Biochemist: The target is an AAA family ATPase from the Acinetobacter calcoaceticus/baumannii complex, with this sequence: MKIITVANQKGGVGKSTLSMHIGHFAKENNLRVLYVDLDPQGNSGPTLGKQYPNIKPAFELFQNDFKYTDDKNDFLIFSSQKDKRLSDLTGDNGNFKKNLTKLDKYFDICVIDTPPTAGFLQVIAVENTDYVISPLELHDWSYAGLTDFLTLVQNLKQKQVDKPVFLGLLFNRVWKNSTSQKNDLETFKTNEGFKSNLFMKGEVVIPLREIYIKSTKTGLPVWQFKDNSSARAEGKNIKKICKEILQQMKVEV

The starting minibinder is: MTKEEKDERQVRQLRDAVREAFAEGRMDREMARQLAGLIFPPELMRELLPIIDKFVDDYRAGGRSEEELLEEYLRDVLEHLRRR

Modelled complex:
Amino acid sequence: MKIITVANQKGGVGKSTLSMHIGHFAKENNLRVLYVDLDPQGNSGPTLGKQYPNIKPAFELFQNDFKYTDDKNDFLIFSSQKDKRLSDLTGDNGNFKKNLTKLDKYFDICVIDTPPTAGFLQVIAVENTDYVISPLELHDWSYAGLTDFLTLVQNLKQKQVDKPVFLGLLFNRVWKNSTSQKNDLETFKTNEGFKSNLFMKGEVVIPLREIYIKSTKTGLPVWQFKDNSSARAEGKNIKKICKEILQQMKVEV
Amino acid sequence: MTKEEKDERQVRQLRDAVREAFAEGRMDREMARQLAGLIFPPELMRELLPIIDKFVDDYRAGGRSEEELLEEYLRDVLEHLRRR
């Protein structure tokens, strides 16, 4: 099982758009998907539950009595569902790692959606993942927040012998008609220090589009909305992003 | 864009990053080096370390305003970039 964590350097919207679409893309390519929603304030687990019926409390992954034996499930969701027991965790005695290892033979890919704030749940996700991708909004980020996150990833790579692999920053909710955001995007792409941290060298973005909002409300991937050309164009864009992610994870699709 | 325009853009980014860290009360040696490392490539970072460390030493010594120290720091960085 290959594990990817979708995390950002600052609390924000739109992170779940990417994590949900990775799950959908992998499922449609005949991969067995484990989806772990660790954001007690978010909705990605319950929203995917509208499309995939197998859902369990994410708190179970942190317990010492966890067991799983169902070899016929191809999309399993662990959901936070505003679970106070999950949000109050400050340690787990290694149970999260152990329980993910018990799931390893039943799934091909694991997608972890993290809470927006630094804390136990974000750290334990990044500590126990093979890959990290970080969505970034051009008008809602901070230098200190970004450096804190990149330092965490680099320290873990040194301690854990090159894990996690950082896939890069992915610009999210980009308003293509904004001159300010166009200038900022060009600055990030031409700045030698930033350039090395960009997913696909900044050549792809997730634009600000209503179809992504419709997707996050219904739990359907953008490419399943057959009623307009915009949904088909964005479907191609997000599939290209998901395909590149899985290729960099060395997952065959 | 010219080299001079790129240098000035990088210095503006460094200004914004340092001002943010001052406003958050997070300026120290580790933060100053991390912010510069976010903006400049590794080989240039080795050259900038003496300038970064002087800025931090002056800040920790006290007795000067944050804005005065920042403008001196940015000037020293820009002068270094222009000599390359």

Structural biologist: Every structure and binding outcome we discuss is a computational prediction rather than a measurement.

Biochemist: What happens with histidine in place of the binder's Leu35, in helix 2?

Structural biologist: Predicted affinity falls sharply. Leu35 lies against the target's Tyr143, whereas the histidine variant has no reliable docked position. A polar ring probably substitutes poorly for leucine's hydrophobic surface. The starting design remains the baseline.

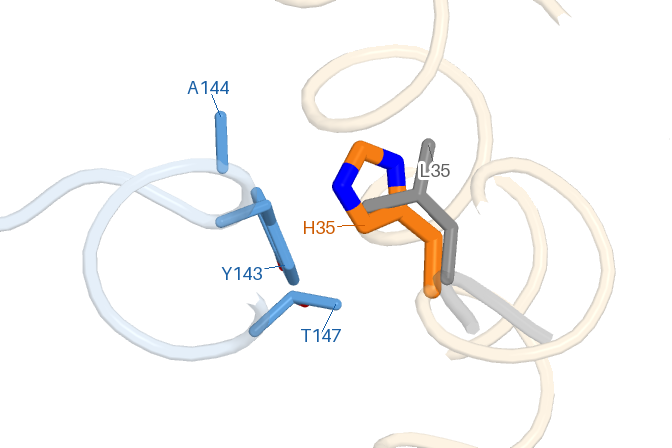
Histidine in place of Leu35 near the target's Tyr143, Ala144 and Thr147, with the old side chain gray, the new one orange and target residues blue. These views use one predicted model apiece and draw its polar contacts as dashes; some don't hold up in repeat predictions, and the text doesn't count them.

Biochemist: And threonine in place of Gln34, next door?

Structural biologist: It ranks worse and is dropped. Gln34 rests on the target's Thr147 and hydrogen bonds to Thr151; with threonine, the binder's placement becomes uncertain. Branching close to the backbone may suit this helical position poorly.

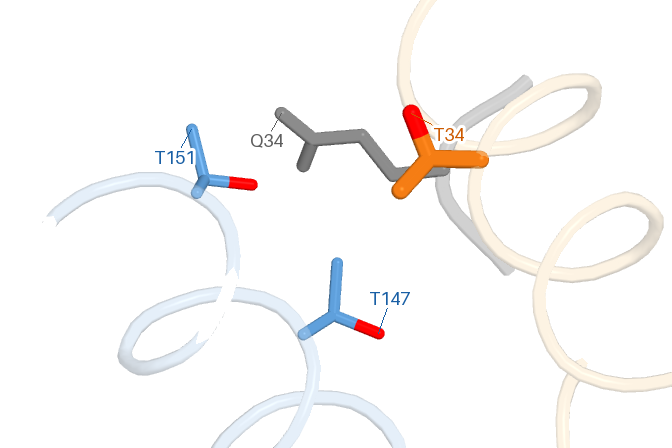
Threonine in place of Gln34, with the target's Thr147 and Thr151.

Biochemist: What about leucine in place of Ile39, late in helix 2?

Structural biologist: That is predicted to improve binding, and it becomes the baseline. The backbone here keeps its hydrogen bond to the target's Asn191 but loses one to Gly193, while the binder's Arg26 gains contact with the target's Ala144. Those changes don't clearly explain the gain, though leucine generally fits helices better than isoleucine.

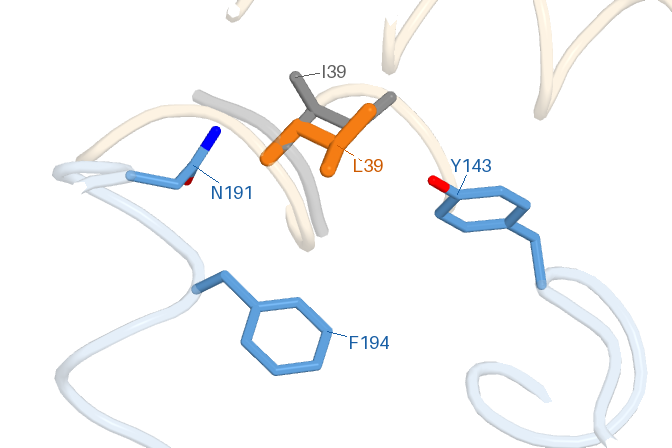
Leucine in place of Ile39, with the target's Tyr143, Asn191 and Phe194.

Biochemist: How does isoleucine in place of Val18 fare, in helix 1?

Structural biologist: Predicted affinity is essentially unchanged. Neither residue makes lasting contact with the target, so the extra carbon presumably matters little. Val18 stays.

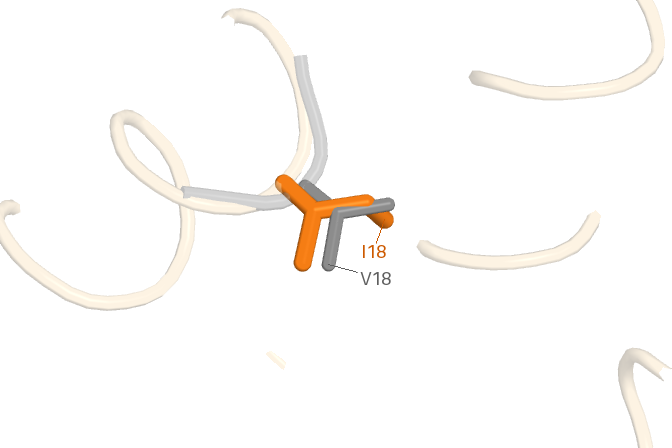
Isoleucine in place of Val18, with no target residue near enough to draw.

Biochemist: What does tryptophan in place of Met31 do, in helix 2?

Structural biologist: It is computed to be unfavorable, so Met31 stays. Methionine touches the target's Ala144; tryptophan keeps that contact, reaches Thr147 and hydrogen bonds to Asp148. Other contacts form nearby, but the binder's Gln13, Arg26 and Leu38 lose their packing against the target's Thr187, Ala144 and Thr147, respectively. The bulky ring seems to shift how the binder sits.

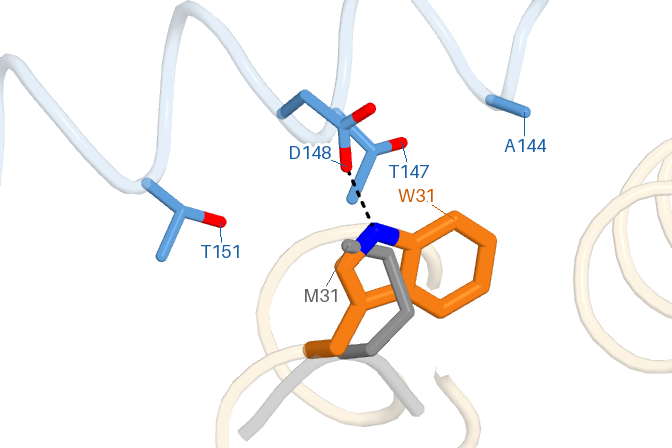
Tryptophan in place of Met31, with the old binder laid onto the new pose beside the target's Ala144, Thr147, Asp148 and Thr151.

Biochemist: And asparagine in place of Gln13, in helix 1?

Structural biologist: This variant ranks worse and is set aside. Gln13 fits against the target's Thr187 and Asn191, hydrogen bonding to the latter. Asparagine only grazes them and Tyr143, apparently too short to reach properly. The binder's Gln10 picks up a bond to Asn191, and its Leu39 meets the target's Phe194, without making up the difference.

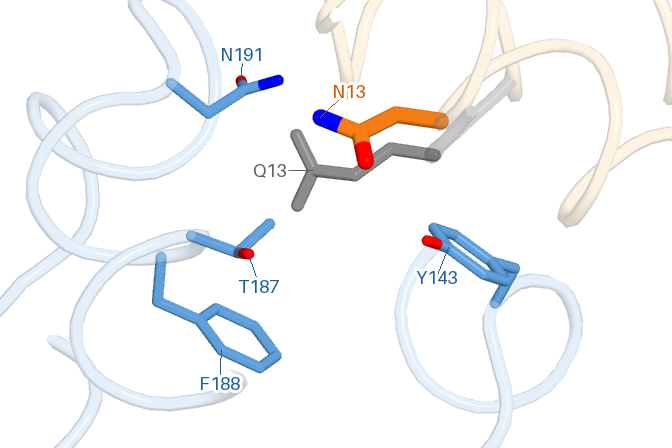
Asparagine in place of Gln13, with the target's Tyr143, Thr187, Phe188 and Asn191.

Biochemist: Further along that helix, what about isoleucine in place of Glu20?

Structural biologist: It is predicted to weaken binding greatly. Glu20 lies against the target's Ser142 and Tyr143 and hydrogen bonds to the backbone of Tyr143 and Ala144. Isoleucine's side chain cannot make such bonds, which may be why no dependable pose emerges.

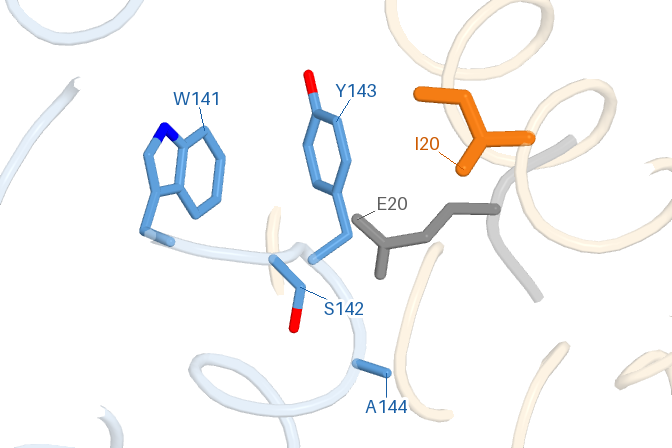
Isoleucine in place of Glu20, with the target's Trp141, Ser142, Tyr143 and Ala144.

Biochemist: And phenylalanine in place of Glu20?

Structural biologist: Predicted affinity falls steeply, and the docking is again uncertain. An aromatic ring offers packing surface, but probably leaves the target's backbone groups without a polar partner. The baseline keeps Glu20.

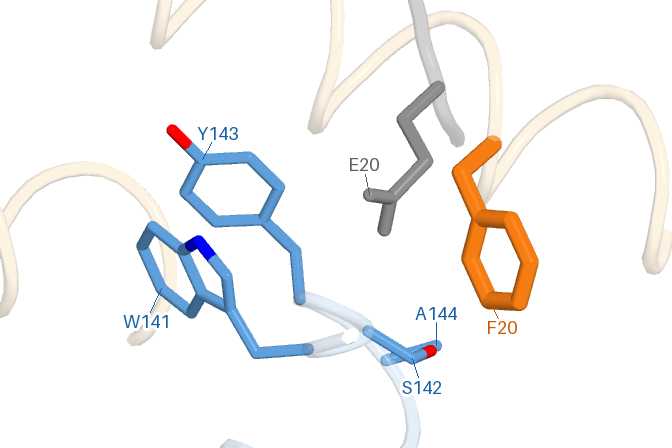
Phenylalanine in place of Glu20, with the target's Trp141, Ser142, Tyr143 and Ala144.

Biochemist: What comes of glutamine in place of Met31?

Structural biologist: It ranks far worse and is discarded. Glutamine hydrogen bonds to the target's Thr147, but both this position and the binder's Arg26 lose their packing on Ala144. Together with the tryptophan result, that suggests the target's small methyl group is best covered by something slender and nonpolar.

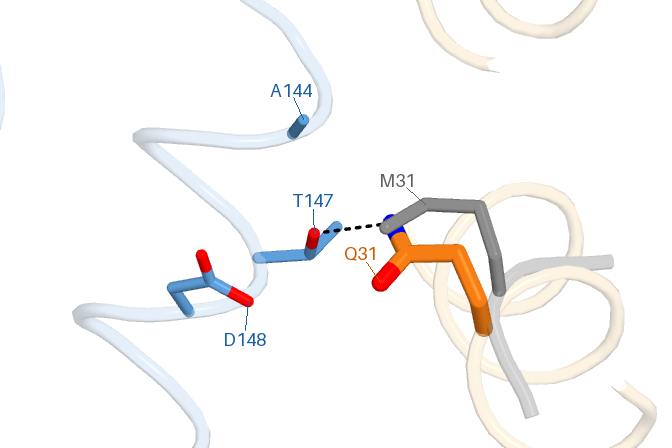
Glutamine in place of Met31, with the target's Ala144, Thr147 and Asp148.

Biochemist: How about asparagine in place of Gln34?

Structural biologist: Predicted affinity rises, and this variant becomes the baseline. Asparagine still rests on the target's Thr147 but gives up the hydrogen bond to Thr151. That bond therefore looks dispensable, and threonine's trouble may have more to do with shape. The contacts alone don't explain the improvement.

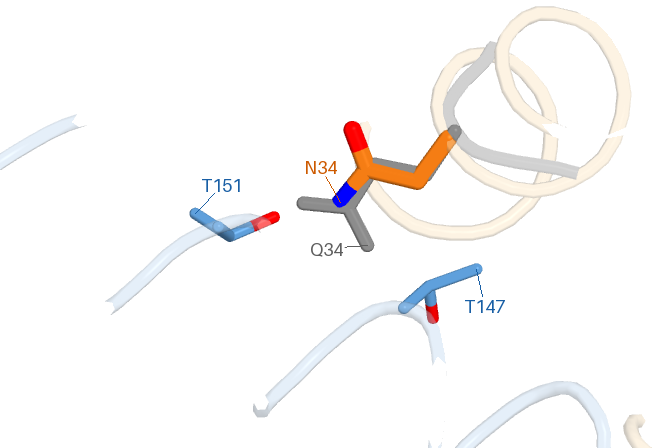
Asparagine in place of Gln34, with the target's Thr147 and Thr151.

Biochemist: What about leucine in place of Glu20?

Structural biologist: That is computed to be highly unfavorable, so it is dropped. Glutamate's hydrogen bonds to the target's backbone at Tyr143 and Ala144 give way to a complex with no trustworthy pose. Since leucine suits helices well, the missing polar tip is the likelier cause.

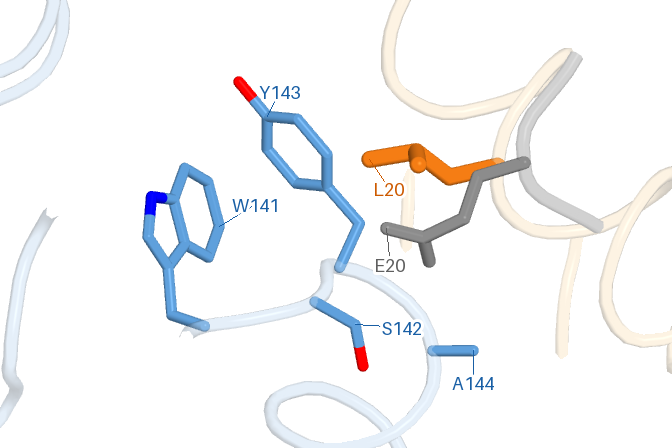
Leucine in place of Glu20, with the target's Trp141, Ser142, Tyr143 and Ala144.

Biochemist: And lysine in place of Gly37, in helix 2?

Structural biologist: It is predicted to strengthen binding and joins the baseline. Neither residue touches the target consistently, so contacts offer no explanation. Replacing a flexible glycine may steady the helix that carries the binder's Leu35 and Leu38.

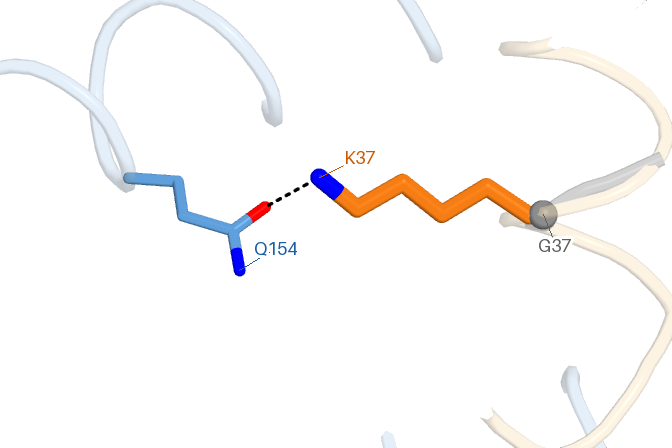
Lysine in place of Gly37, with the target's Gln154.

Biochemist: What happens with glycine in place of Pro41, in the loop after that helix?

Structural biologist: Predicted affinity falls, and Pro41 stays. Proline sits against the target's Glu192, while glycine merely brushes Glu192 and Gly193. The binder's Gln13 and Leu38 also lose packing against the target's Asn191 and Tyr143, respectively. Proline's ring probably supplies both contact surface and stiffness.

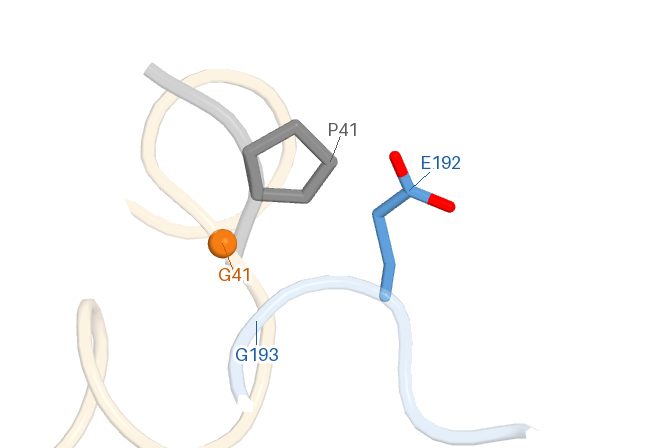
Glycine in place of Pro41, with the target's Glu192 and Gly193.

Biochemist: And glutamine in place of Arg26, in the loop between helices 1 and 2?

Structural biologist: It is predicted to impair binding severely and is not kept. Arg26 lies across the target's Ala144 and forms a salt bridge with Asp148. Glutamine, shorter and neutral, loses the bridge and scarcely reaches Ala144, so charge and length both plausibly matter.

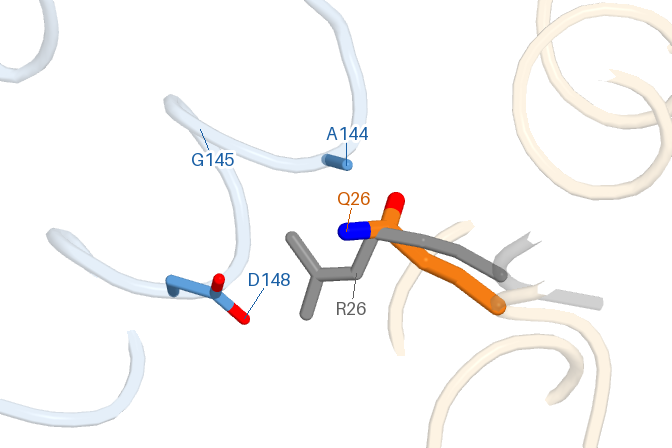
Glutamine in place of Arg26, with the target's Ala144, Gly145 and Asp148.

Biochemist: What does glutamine in place of Glu20 do?

Structural biologist: It ranks better and is carried forward. In the baseline, Glu20 touches the target's Ser142 and Tyr143 and hydrogen bonds to the Tyr143 backbone. Glutamine keeps that bond and the Ser142 contact, loses the Tyr143 packing, and adds a bond to the Trp141 backbone. The binder's Glu24 also gains a hydrogen bond to the target's Ser142. An amide can donate as well as accept hydrogen bonds, which likely suits this stretch of backbone.

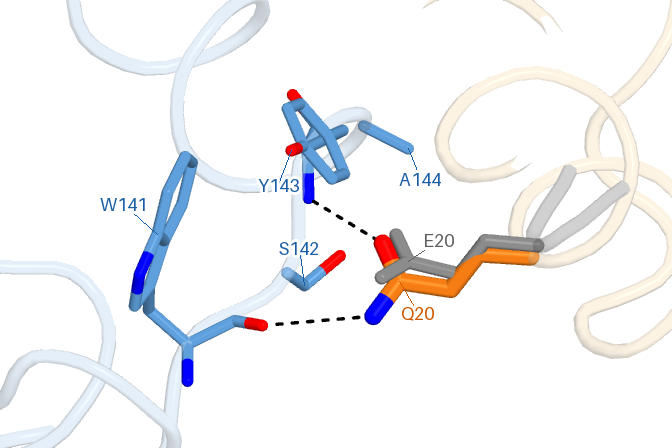
Glutamine in place of Glu20, with the target's Trp141, Ser142, Tyr143 and Ala144.

Biochemist: On this baseline, how does glycine in place of Pro41 fare?

Structural biologist: It again ranks worse, so proline remains. The contact with the target's Glu192 disappears, leaving only a glancing approach to Gly193, and the binder's Leu38 again loses its packing on the target's Tyr143. The repetition suggests that this loop helps position helix 2.

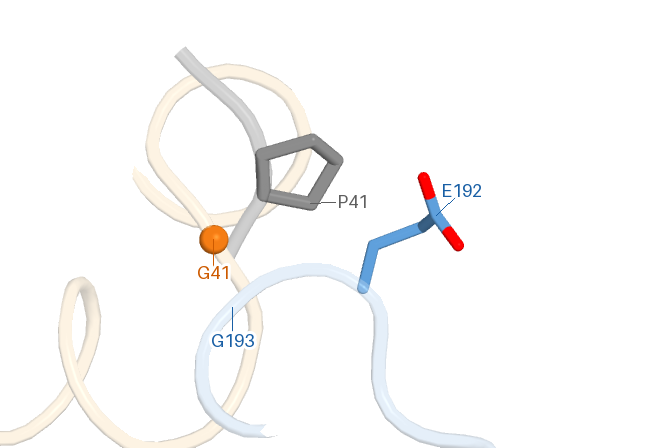
Glycine in place of Pro41, with the target's Glu192 and Gly193.

Biochemist: Which design is best overall?

Structural biologist: The one combining Gln20, Asn34, Lys37 and Leu39. It ranks far better than the start, and its interface is predicted with confidence. Its sequence is: MTKEEKDERQVRQLRDAVRQAFAEGRMDREMARNLAKLLFPPELMRELLPIIDKFVDDYRAGGRSEEELLEEYLRDVLEHLRRR

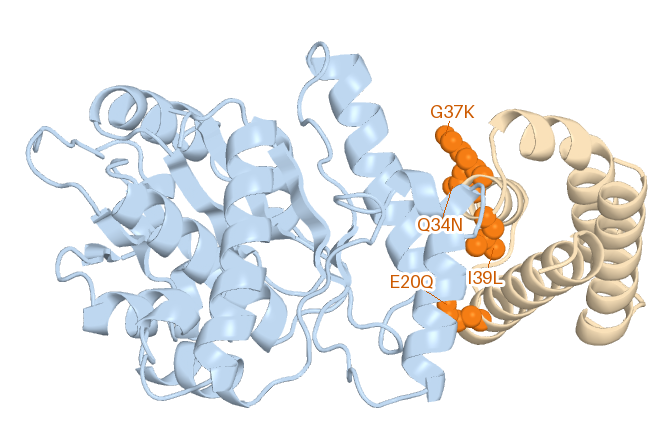
The whole final complex, with the target pale blue, the binder pale orange and side chains that differ from the start as orange spheres.

Biochemist: So what does this target want from a binder?

Structural biologist: The predictions favor a nonpolar center, with the binder's Ala17, Leu35 and Leu38 against the target's Tyr143, and Met31 over its Ala144. The binder's Leu38 also meets the target's Leu146, Thr147 and Phe194, although no substitution probes Leu38 or Ala17.

Around that center, they favor polar side chains of suitable reach: the binder's Gln13 for the target's Asn191, Gln20 for the backbone of Trp141 and Tyr143, Arg26 for Asp148, and the shorter Asn34 against Thr147. The binder's Leu39, Lys37 and Pro41 are also preferred, perhaps partly for supporting its local shape.

They disfavor hydrophobic residues at binder position 20, histidine at 35, threonine at 34, glycine at 41, and shorter amides at 13 or 26. At 31, tryptophan and glutamine each add a hydrogen bond yet rank worse, so the predictions favor preserving the surrounding packing over adding bonds at its expense.